# Fitting a helical minibinder to the acetyltransferase YdaF

How does a straight helix sit against a surface that is part grease, part positive charge and part open loop? That was the chemical problem posed by this site on YdaF, a putative ribosomal N-acetyltransferase from an unclassified Pelotomaculum. Burying a hydrophobic side chain is generally rewarding, but burying a polar group without a partner carries a cost, and here the two lay side by side.

The target sequence: MMFSIEGFKLRQIEKSDLEKILNWRNSDRIRANMFSDHIITMEEHLAWYQRIKQAQNVRCNIFEYNKEPIGLVNFTEIDRKNSICFWGFYLGESKMLGTGLIMGYLGLNYAFNIVDIRKVYGQVFAFNLHSVNFFKKLGFMEEGRFRKHVIKNGVPEDVIFFGLFKEEWNRKKVALEKIVFEDNHS

The starting binder, 90 residues long: MEEELRKILDKLRELLEELKEAAEDGDIDEADDILIDAQFYLVEFYEILEEGDPTPTDLSLFQQAIEVVKEILDIVQEFQKKYNAQRKRQ

Folding the sequences together gives this model.
Amino acid sequence: MMFSIEGFKLRQIEKSDLEKILNWRNSDRIRANMFSDHIITMEEHLAWYQRIKQAQNVRCNIFEYNKEPIGLVNFTEIDRKNSICFWGFYLGESKMLGTGLIMGYLGLNYAFNIVDIRKVYGQVFAFNLHSVNFFKKLGFMEEGRFRKHVIKNGVPEDVIFFGLFKEEWNRKKVALEKIVFEDNHS
Amino acid sequence: MEEELRKILDKLRELLEELKEAAEDGDIDEADDILIDAQFYLVEFYEILEEGDPTPTDLSLFQQAIEVVKEILDIVQEFQKKYNAQRKRQ
């Protein structure tokens, strides 16, 4: 199967995005898989934006299709000494089937080529089987499972930690580029 | 190699049938999961071909896998259109 990757991109977050991002983050669907149950106020969201705008260890991006924001891809805890960072992501309120893989592909290319680090790591609730399988399919390896580590909606839940090296991604992305995405150089 | 490829093709055909059921039930989240799984099974198929020396039979199986995934995509696209038009049905 082939998706055209044309029209999809990552761009830096802007102040004009904040209301849409807040609405996504506070939706039941997205909150269900977030570590915090907290409903975020606009005041908290603006404070967060001001902090990250000046931060050198954070890169926050909008995932777009033809200028329509459809998701968020963030890189945080960027550690230049160890050349690693944490990543987090979600698709927004509109359900556009099949775009998560494009988001992951663009996100990892950004991490390894623009943020220019050697290792990306992430964490996900074990019950979020979709995300667990997504990490594994992108080539991440499980590095730890923390039993009953986070209380979510009153229930202690396992958290899985995943890691991916640049070289591992460079190998995995070849197959994605050849058979999943349309190639403009054909 | 052939045995492994046939297993993946069988799994893709199972996903196609599961997708038809998800679309009938209006379950857009399950349809998205099925589509993503199908894409990655096709990636696995390709990676196996790259590791070995595929025969013409192996390449024919790959073409069949591509056609199954293409049918999955067609169903997903039609389901996406219906979902957008209804805005609240599963």

Every structure and outcome here came from a computer prediction, and none from an assay. The binder met the target with its second and third helices. Each candidate was made from the best design so far, which I'll call the baseline, and compared with it.

## Around the target's Phe3 and Leu97

Let's begin on the binder's third helix, where Leu73 rested against the target's Phe3. When Leu73Ile was modeled, the complex was essentially unaffected. Isoleucine kept Phe3 and also reached the target's Met2, but one greasy side chain apparently served as well as its isomer. The baseline kept leucine.

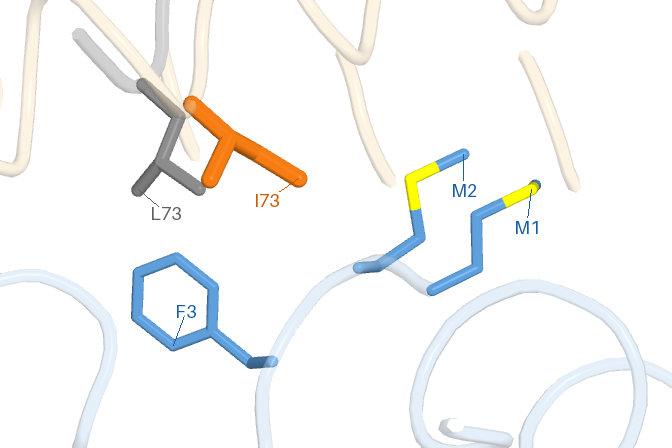
Leu73Ile beside the target's Met2 and Phe3, with the old side chain in gray, the new one in orange and target residues in blue. Throughout, dashed lines are the polar contacts of just the one model drawn; the description keeps to bonds found in a majority of the models.

The next candidate, Asp29Gly/Leu35Tyr, changed the second helix. Asp29 had no steady partner, while Leu35 lay against the target's Phe3 and Leu97. Were the binder to take on this pair, the predicted result would be a loss of binding, so it was set aside. Gly29 likewise had no steady contact, and Tyr35 met the target's Leu97 and Gly98 but let go of Phe3. That lost contact may have mattered, or glycine may have loosened the helix; we can't separate the two.

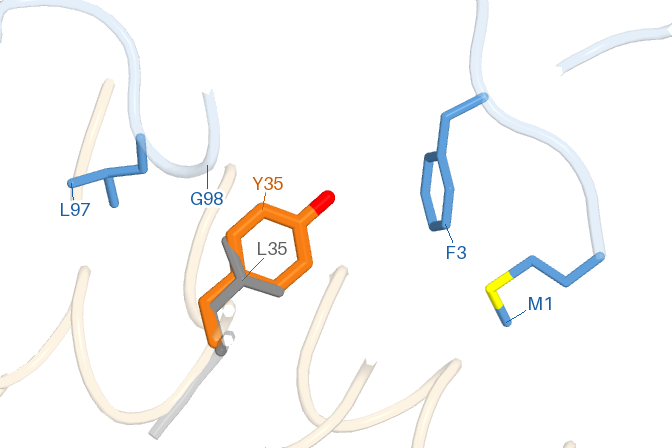
Leu35Tyr with the target's Phe3, Leu97 and Gly98.

Ile28Tyr/Leu35Val revisited Leu35 along with Ile28, another residue of the second helix that leaned on the target's Leu97. The computed verdict on this pairing: no real effect. Tyr28 kept Leu97 and hydrogen-bonded to the target's backbone at Ser94 and Lys95. Val35 held Phe3 and Leu97 and added Gly98, and the binder's Ala31 also reached Leu97. The extra contacts brought no net gain, for reasons the structure didn't reveal, and the baseline stood.

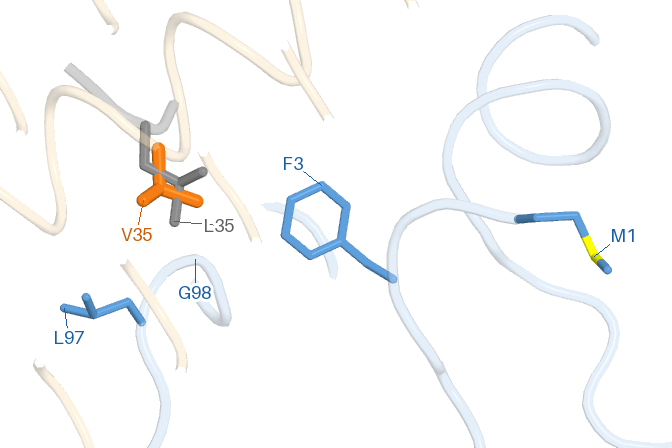
Leu35Val with the target's Phe3, Leu97 and Gly98.

## Along the binder's second helix

Ile36 only grazed the target's His130 and Phe134. With Ile36Val, predicted affinity stayed put. The shorter valine settled against the target's Gly98, perhaps trading one modest contact for another, and the mutation wasn't kept.

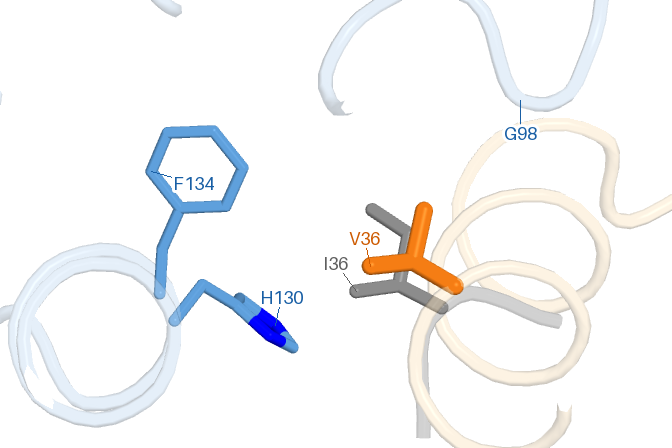
Ile36Val among the target's Gly98, His130 and Phe134.

Two turns along, Val43 sat against the target's Ile179, and Val43Ile made the opposite exchange. When it was modeled, the complex was about as stable as before. Ile43 touched the target's Leu176 and Val180 instead, which suggested that this greasy stretch of helix could accommodate either branched side chain. Valine stayed.

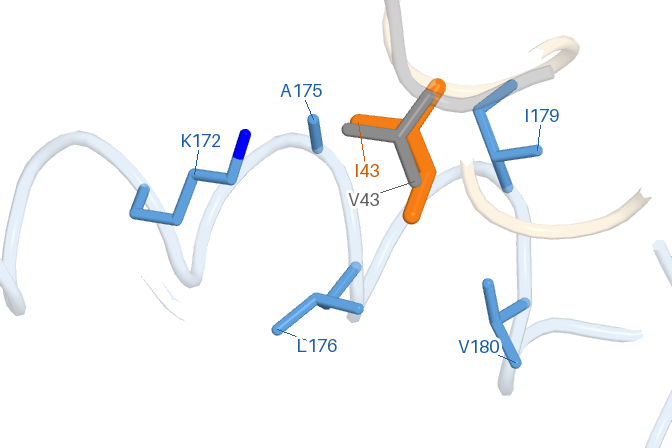
Val43Ile facing the target's Leu176, Ile179 and Val180.

Asp33 lay against the target's His130 and hydrogen-bonded to it. Were the binder to take on Asp33Glu, we would expect no appreciable change in binding. Glutamate made the same contacts, presumably because its longer arm could still deliver a carboxylate to the ring. The starting design remained the baseline.

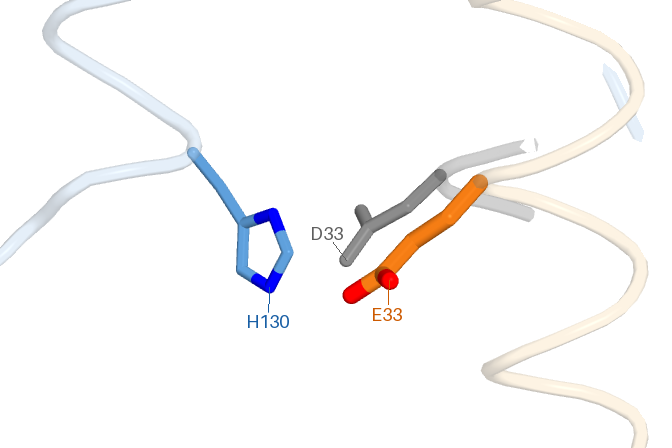
Asp33Glu next to the target's His130.

## The third helix and the middle of the second

Now consider Gln80, on the third helix. It touched the target's Leu97 and hydrogen-bonded to the loop backbone at Lys95 and Leu97. The prediction for Gln80Tyr against this target: unfavorable. Tyrosine lay across Lys95, Met96 and Leu97 without those hydrogen bonds. The binder's Lys70 found the target's Met1 and its Gln77 found Leu97, but its Ile28 and Asp32 both came away from Leu97, and Asp32 lost its bond to the target's Gly98 backbone. An amide can both donate and accept hydrogen bonds, and the ring seemed a poor substitute for that grip on the loop. Glutamine was retained.

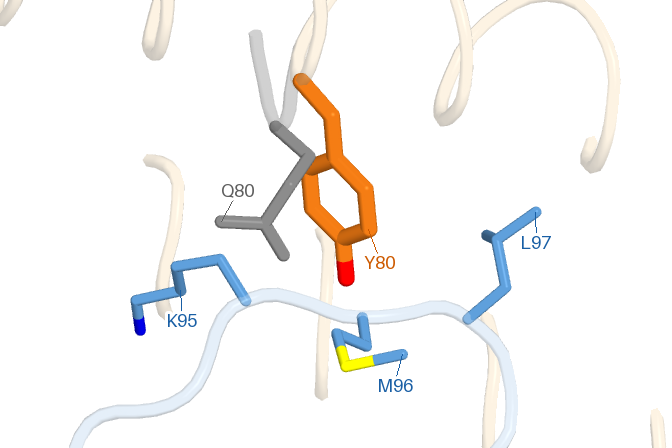
Gln80Tyr against the target's Lys95, Met96 and Leu97.

In the middle of the second helix, Phe40 pressed on the target's Leu101, Lys137, Leu138 and Leu176. With Phe40Leu, predicted affinity increased. Leucine kept Leu101 and Lys137, gave up the other leucines and gained the target's Phe134. Look at its neighbors, too: the binder's Ile36 now sat on Phe134, its Tyr41 met Lys137, and its Asp37 took over the hydrogen bond to His130 from Asp33. My reading is that the smaller side chain let the helix settle better against this face. This candidate became the baseline.

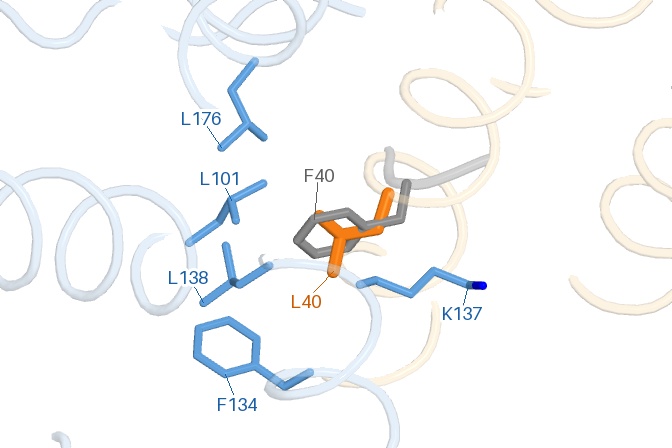
Phe40Leu among the target's Leu101, Phe134, Lys137, Leu138 and Leu176.

Ile66, on the third helix, had no lasting contact with the target. When Ile66Met was modeled, the complex was much the same. Methionine found no steady partner either, so the position probably contributed little to the interface, and the mutation was dropped.

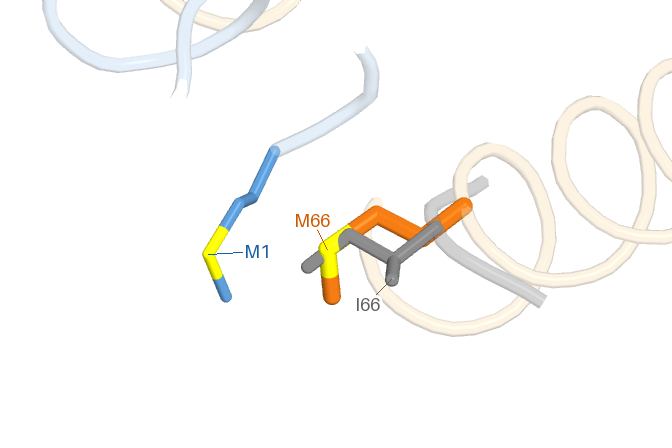
Ile66Met and the target's Met1.

Back on the second helix, Gln39 held a polar amide among the target's Phe3, Leu101 and Val180. Were the binder to take on Gln39Ala, the expected result would be an improvement in binding. Alanine touched the target's Met2 and Phe3, and the binder's Ile36 gained Leu101. Meanwhile its Tyr46 lost a hydrogen bond to the target's Lys178, and its Leu73 left Phe3. Removing an unpartnered amide from greasy surroundings probably outweighed those losses, and may have made room for closer packing. Gln39Ala joined Phe40Leu in the baseline.

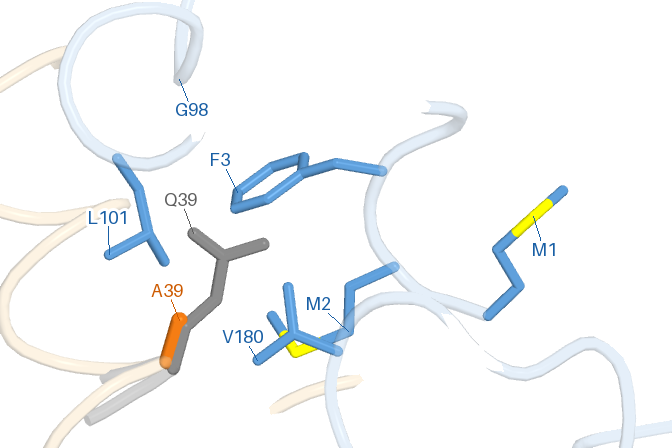
Gln39Ala with the target's Met2, Phe3, Leu101 and Val180.

## Facing the target's Gly98 loop

Asp32, on the second helix, lay against the target's Leu97 and hydrogen-bonded to the backbone of Gly98. The computed verdict on Asp32Ile: strongly unfavorable. The prediction gave no trustworthy arrangement of the complex, so I have no new contacts to report. Isoleucine's side chain cannot make a hydrogen bond, and its branching may have crowded the loop. It was rejected.

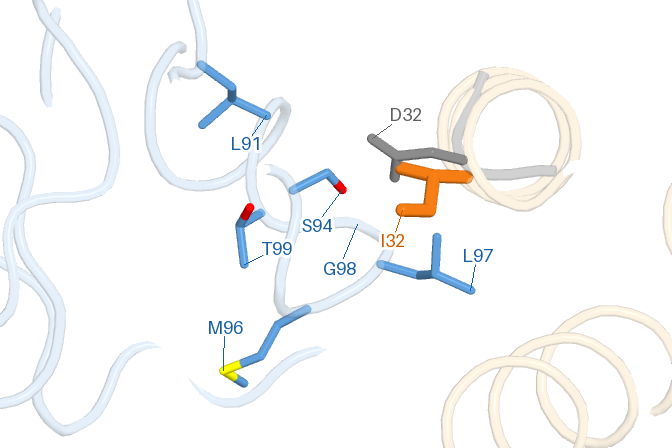
Asp32Ile, laid onto the baseline's pose, near the target's Ser94, Leu97 and Gly98.

Asp32Tyr put an aromatic ring and a hydroxyl in place of that same aspartate. Predicted affinity fell sharply. Tyr32 spread over the target's Lys95, Met96 and Leu97, with no bond to Gly98. The binder's Asp33 gained a salt bridge to Lys95 and its Leu35 reached the target's Met2, but its Ile28, Ile36 and Ala39 came off the target's Leu97, Leu101 and Phe3, respectively. The ring was probably too large, holding its hydroxyl too far out and shifting the helix. The baseline kept aspartate.

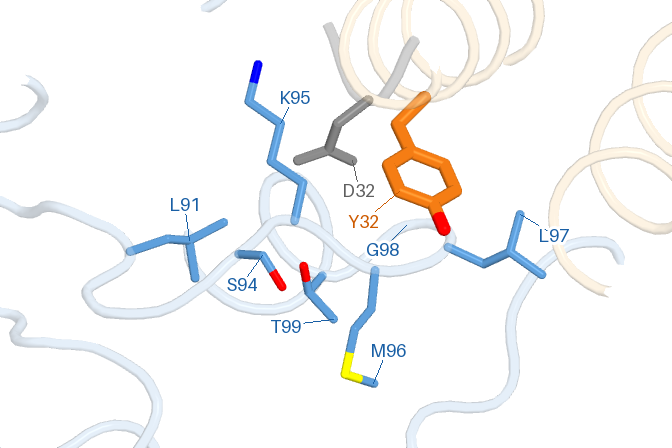
Asp32Tyr along the target's Lys95, Met96, Leu97 and Gly98.

## The flanks of the interface

Tyr41, on the second helix, leaned on the target's Lys137. When Tyr41Gln was modeled, the complex was neither clearly stabilized nor destabilized. Glutamine only brushed the lysine, while farther off the binder's Asp29 formed a salt bridge with the target's Lys95. Either the ring contributed little or that bridge made up for it. The baseline didn't move.

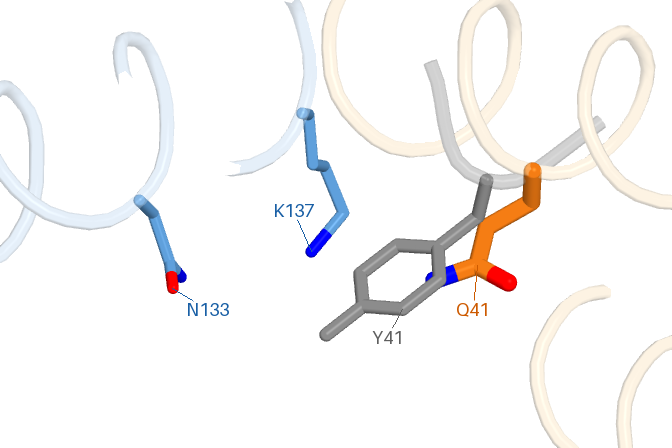
Tyr41Gln near the target's Asn133 and Lys137.

Tyr41Trp enlarged the ring facing Lys137. Were the binder to adopt it, the predicted result would be little change in binding. Tryptophan lay on the lysine as tyrosine had, and its added surface apparently found nothing more to cover. Tyrosine stayed.

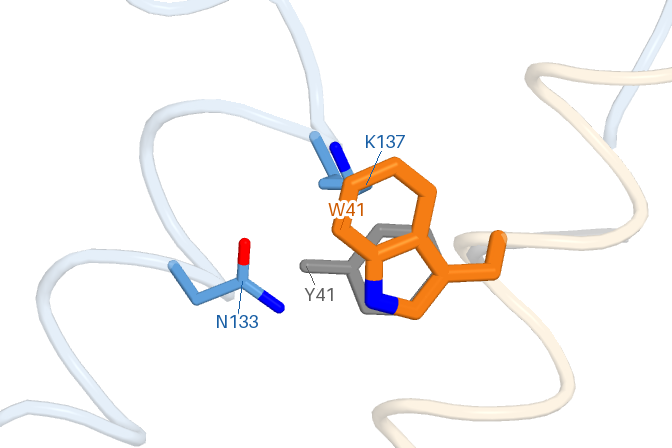
Tyr41Trp near the target's Asn133 and Lys137.

Asp32Ser/Val69Met paired the position bonded to the target's Gly98 with a third-helix residue that touched the target's Met2. The prediction for this combination: favorable. Ser32 preserved both the Gly98 hydrogen bond and the Leu97 contact, and Met69 stayed on Met2. The binder's Asp29 gained a salt bridge to the target's Arg29, its Leu42 reached Met2, and its Glu44 met Lys137. Its Ala39 left Met2 and Phe3, and its Leu73 left Met2. Serine may have made the backbone bond without the cost of burying a charge, or methionine may have fitted its greasy neighbor better. Neither was tested alone, so they share the credit, and both entered the baseline.

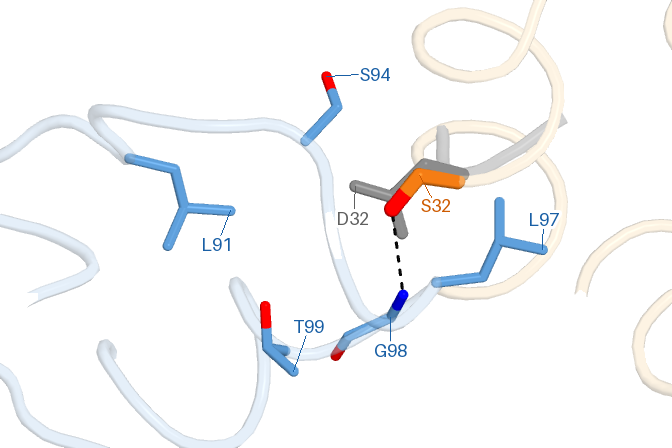
Asp32Ser beside the target's Leu97, Gly98 and Thr99.

Tyr41Arg/Glu47Gln altered the charge along the second helix. Tyr41 still leaned on the target's Lys137, while Glu47 touched the target's Ala175 and Lys172 and formed a salt bridge with the latter. With both mutations, predicted affinity decreased. Arg41 lay against Lys137, setting positive beside positive, and Gln47 kept its packing but offered Lys172 a neutral hydrogen bond. The binder's Asp29 lost its bridge and its Glu44 left Lys137. Asp33 replaced Asp37 as the binder's hydrogen-bond partner for His130, and its Leu73 regained Met2. Both mutations made the binder more positive opposite lysines, a plausible explanation, though either could have been responsible. The pair was discarded.

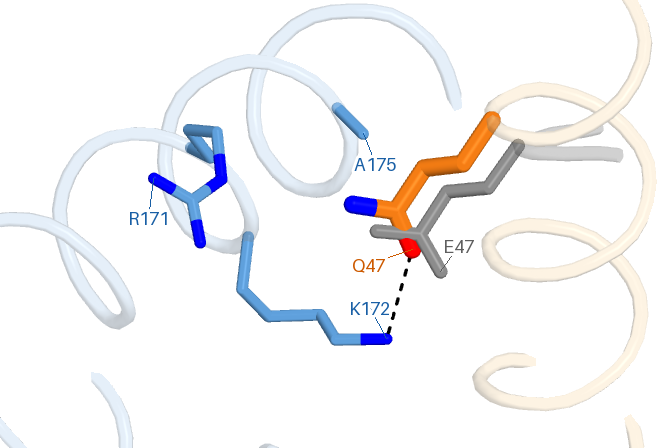
Glu47Gln facing the target's Lys172 and Ala175.

## What this target wants

The best design overall carried Asp32Ser/Gln39Ala/Phe40Leu/Val69Met. Its predicted binding was far better than that of the start, and its interface was modeled with confidence.

The final sequence: MEEELRKILDKLRELLEELKEAAEDGDIDEASDILIDAALYLVEFYEILEEGDPTPTDLSLFQQAIEVMKEILDIVQEFQKKYNAQRKRQ

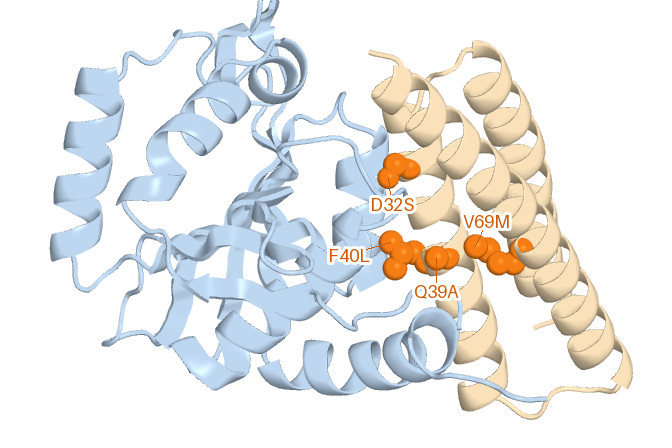
The whole final complex, with the target in pale blue, the binder in pale orange and the side chains that differ from the start as orange spheres.

The predictions favored a hydrophobic stripe of moderately sized side chains. The binder's Ile28, Leu35 and Val76 gathered around the target's Leu97, its Ile36 and Leu40 covered Leu101 and Phe134, and its Leu42, Val43 and Tyr46 met Ile179, with Met69 on the target's Met2. Leucine was preferred to phenylalanine at binder position 40, and alanine to glutamine at 39, even though that alanine ended without a steady contact.

At the target's loop, they favored side chains able to bond to backbone: a small polar residue at binder position 32, serine or aspartate, and glutamine at 80. Around the rim, the best design set the binder's Asp29, Glu44 and Glu47 opposite the target's Arg29, Lys137 and Lys172, and Asp37 opposite His130 and Asn133. Binder position 41 tolerated each neutral residue tried.

The things to avoid, by these predictions, were bulky or purely greasy side chains at position 32, a ring in place of the amide at 80 and, more tentatively, added positive charge facing the target's lysines.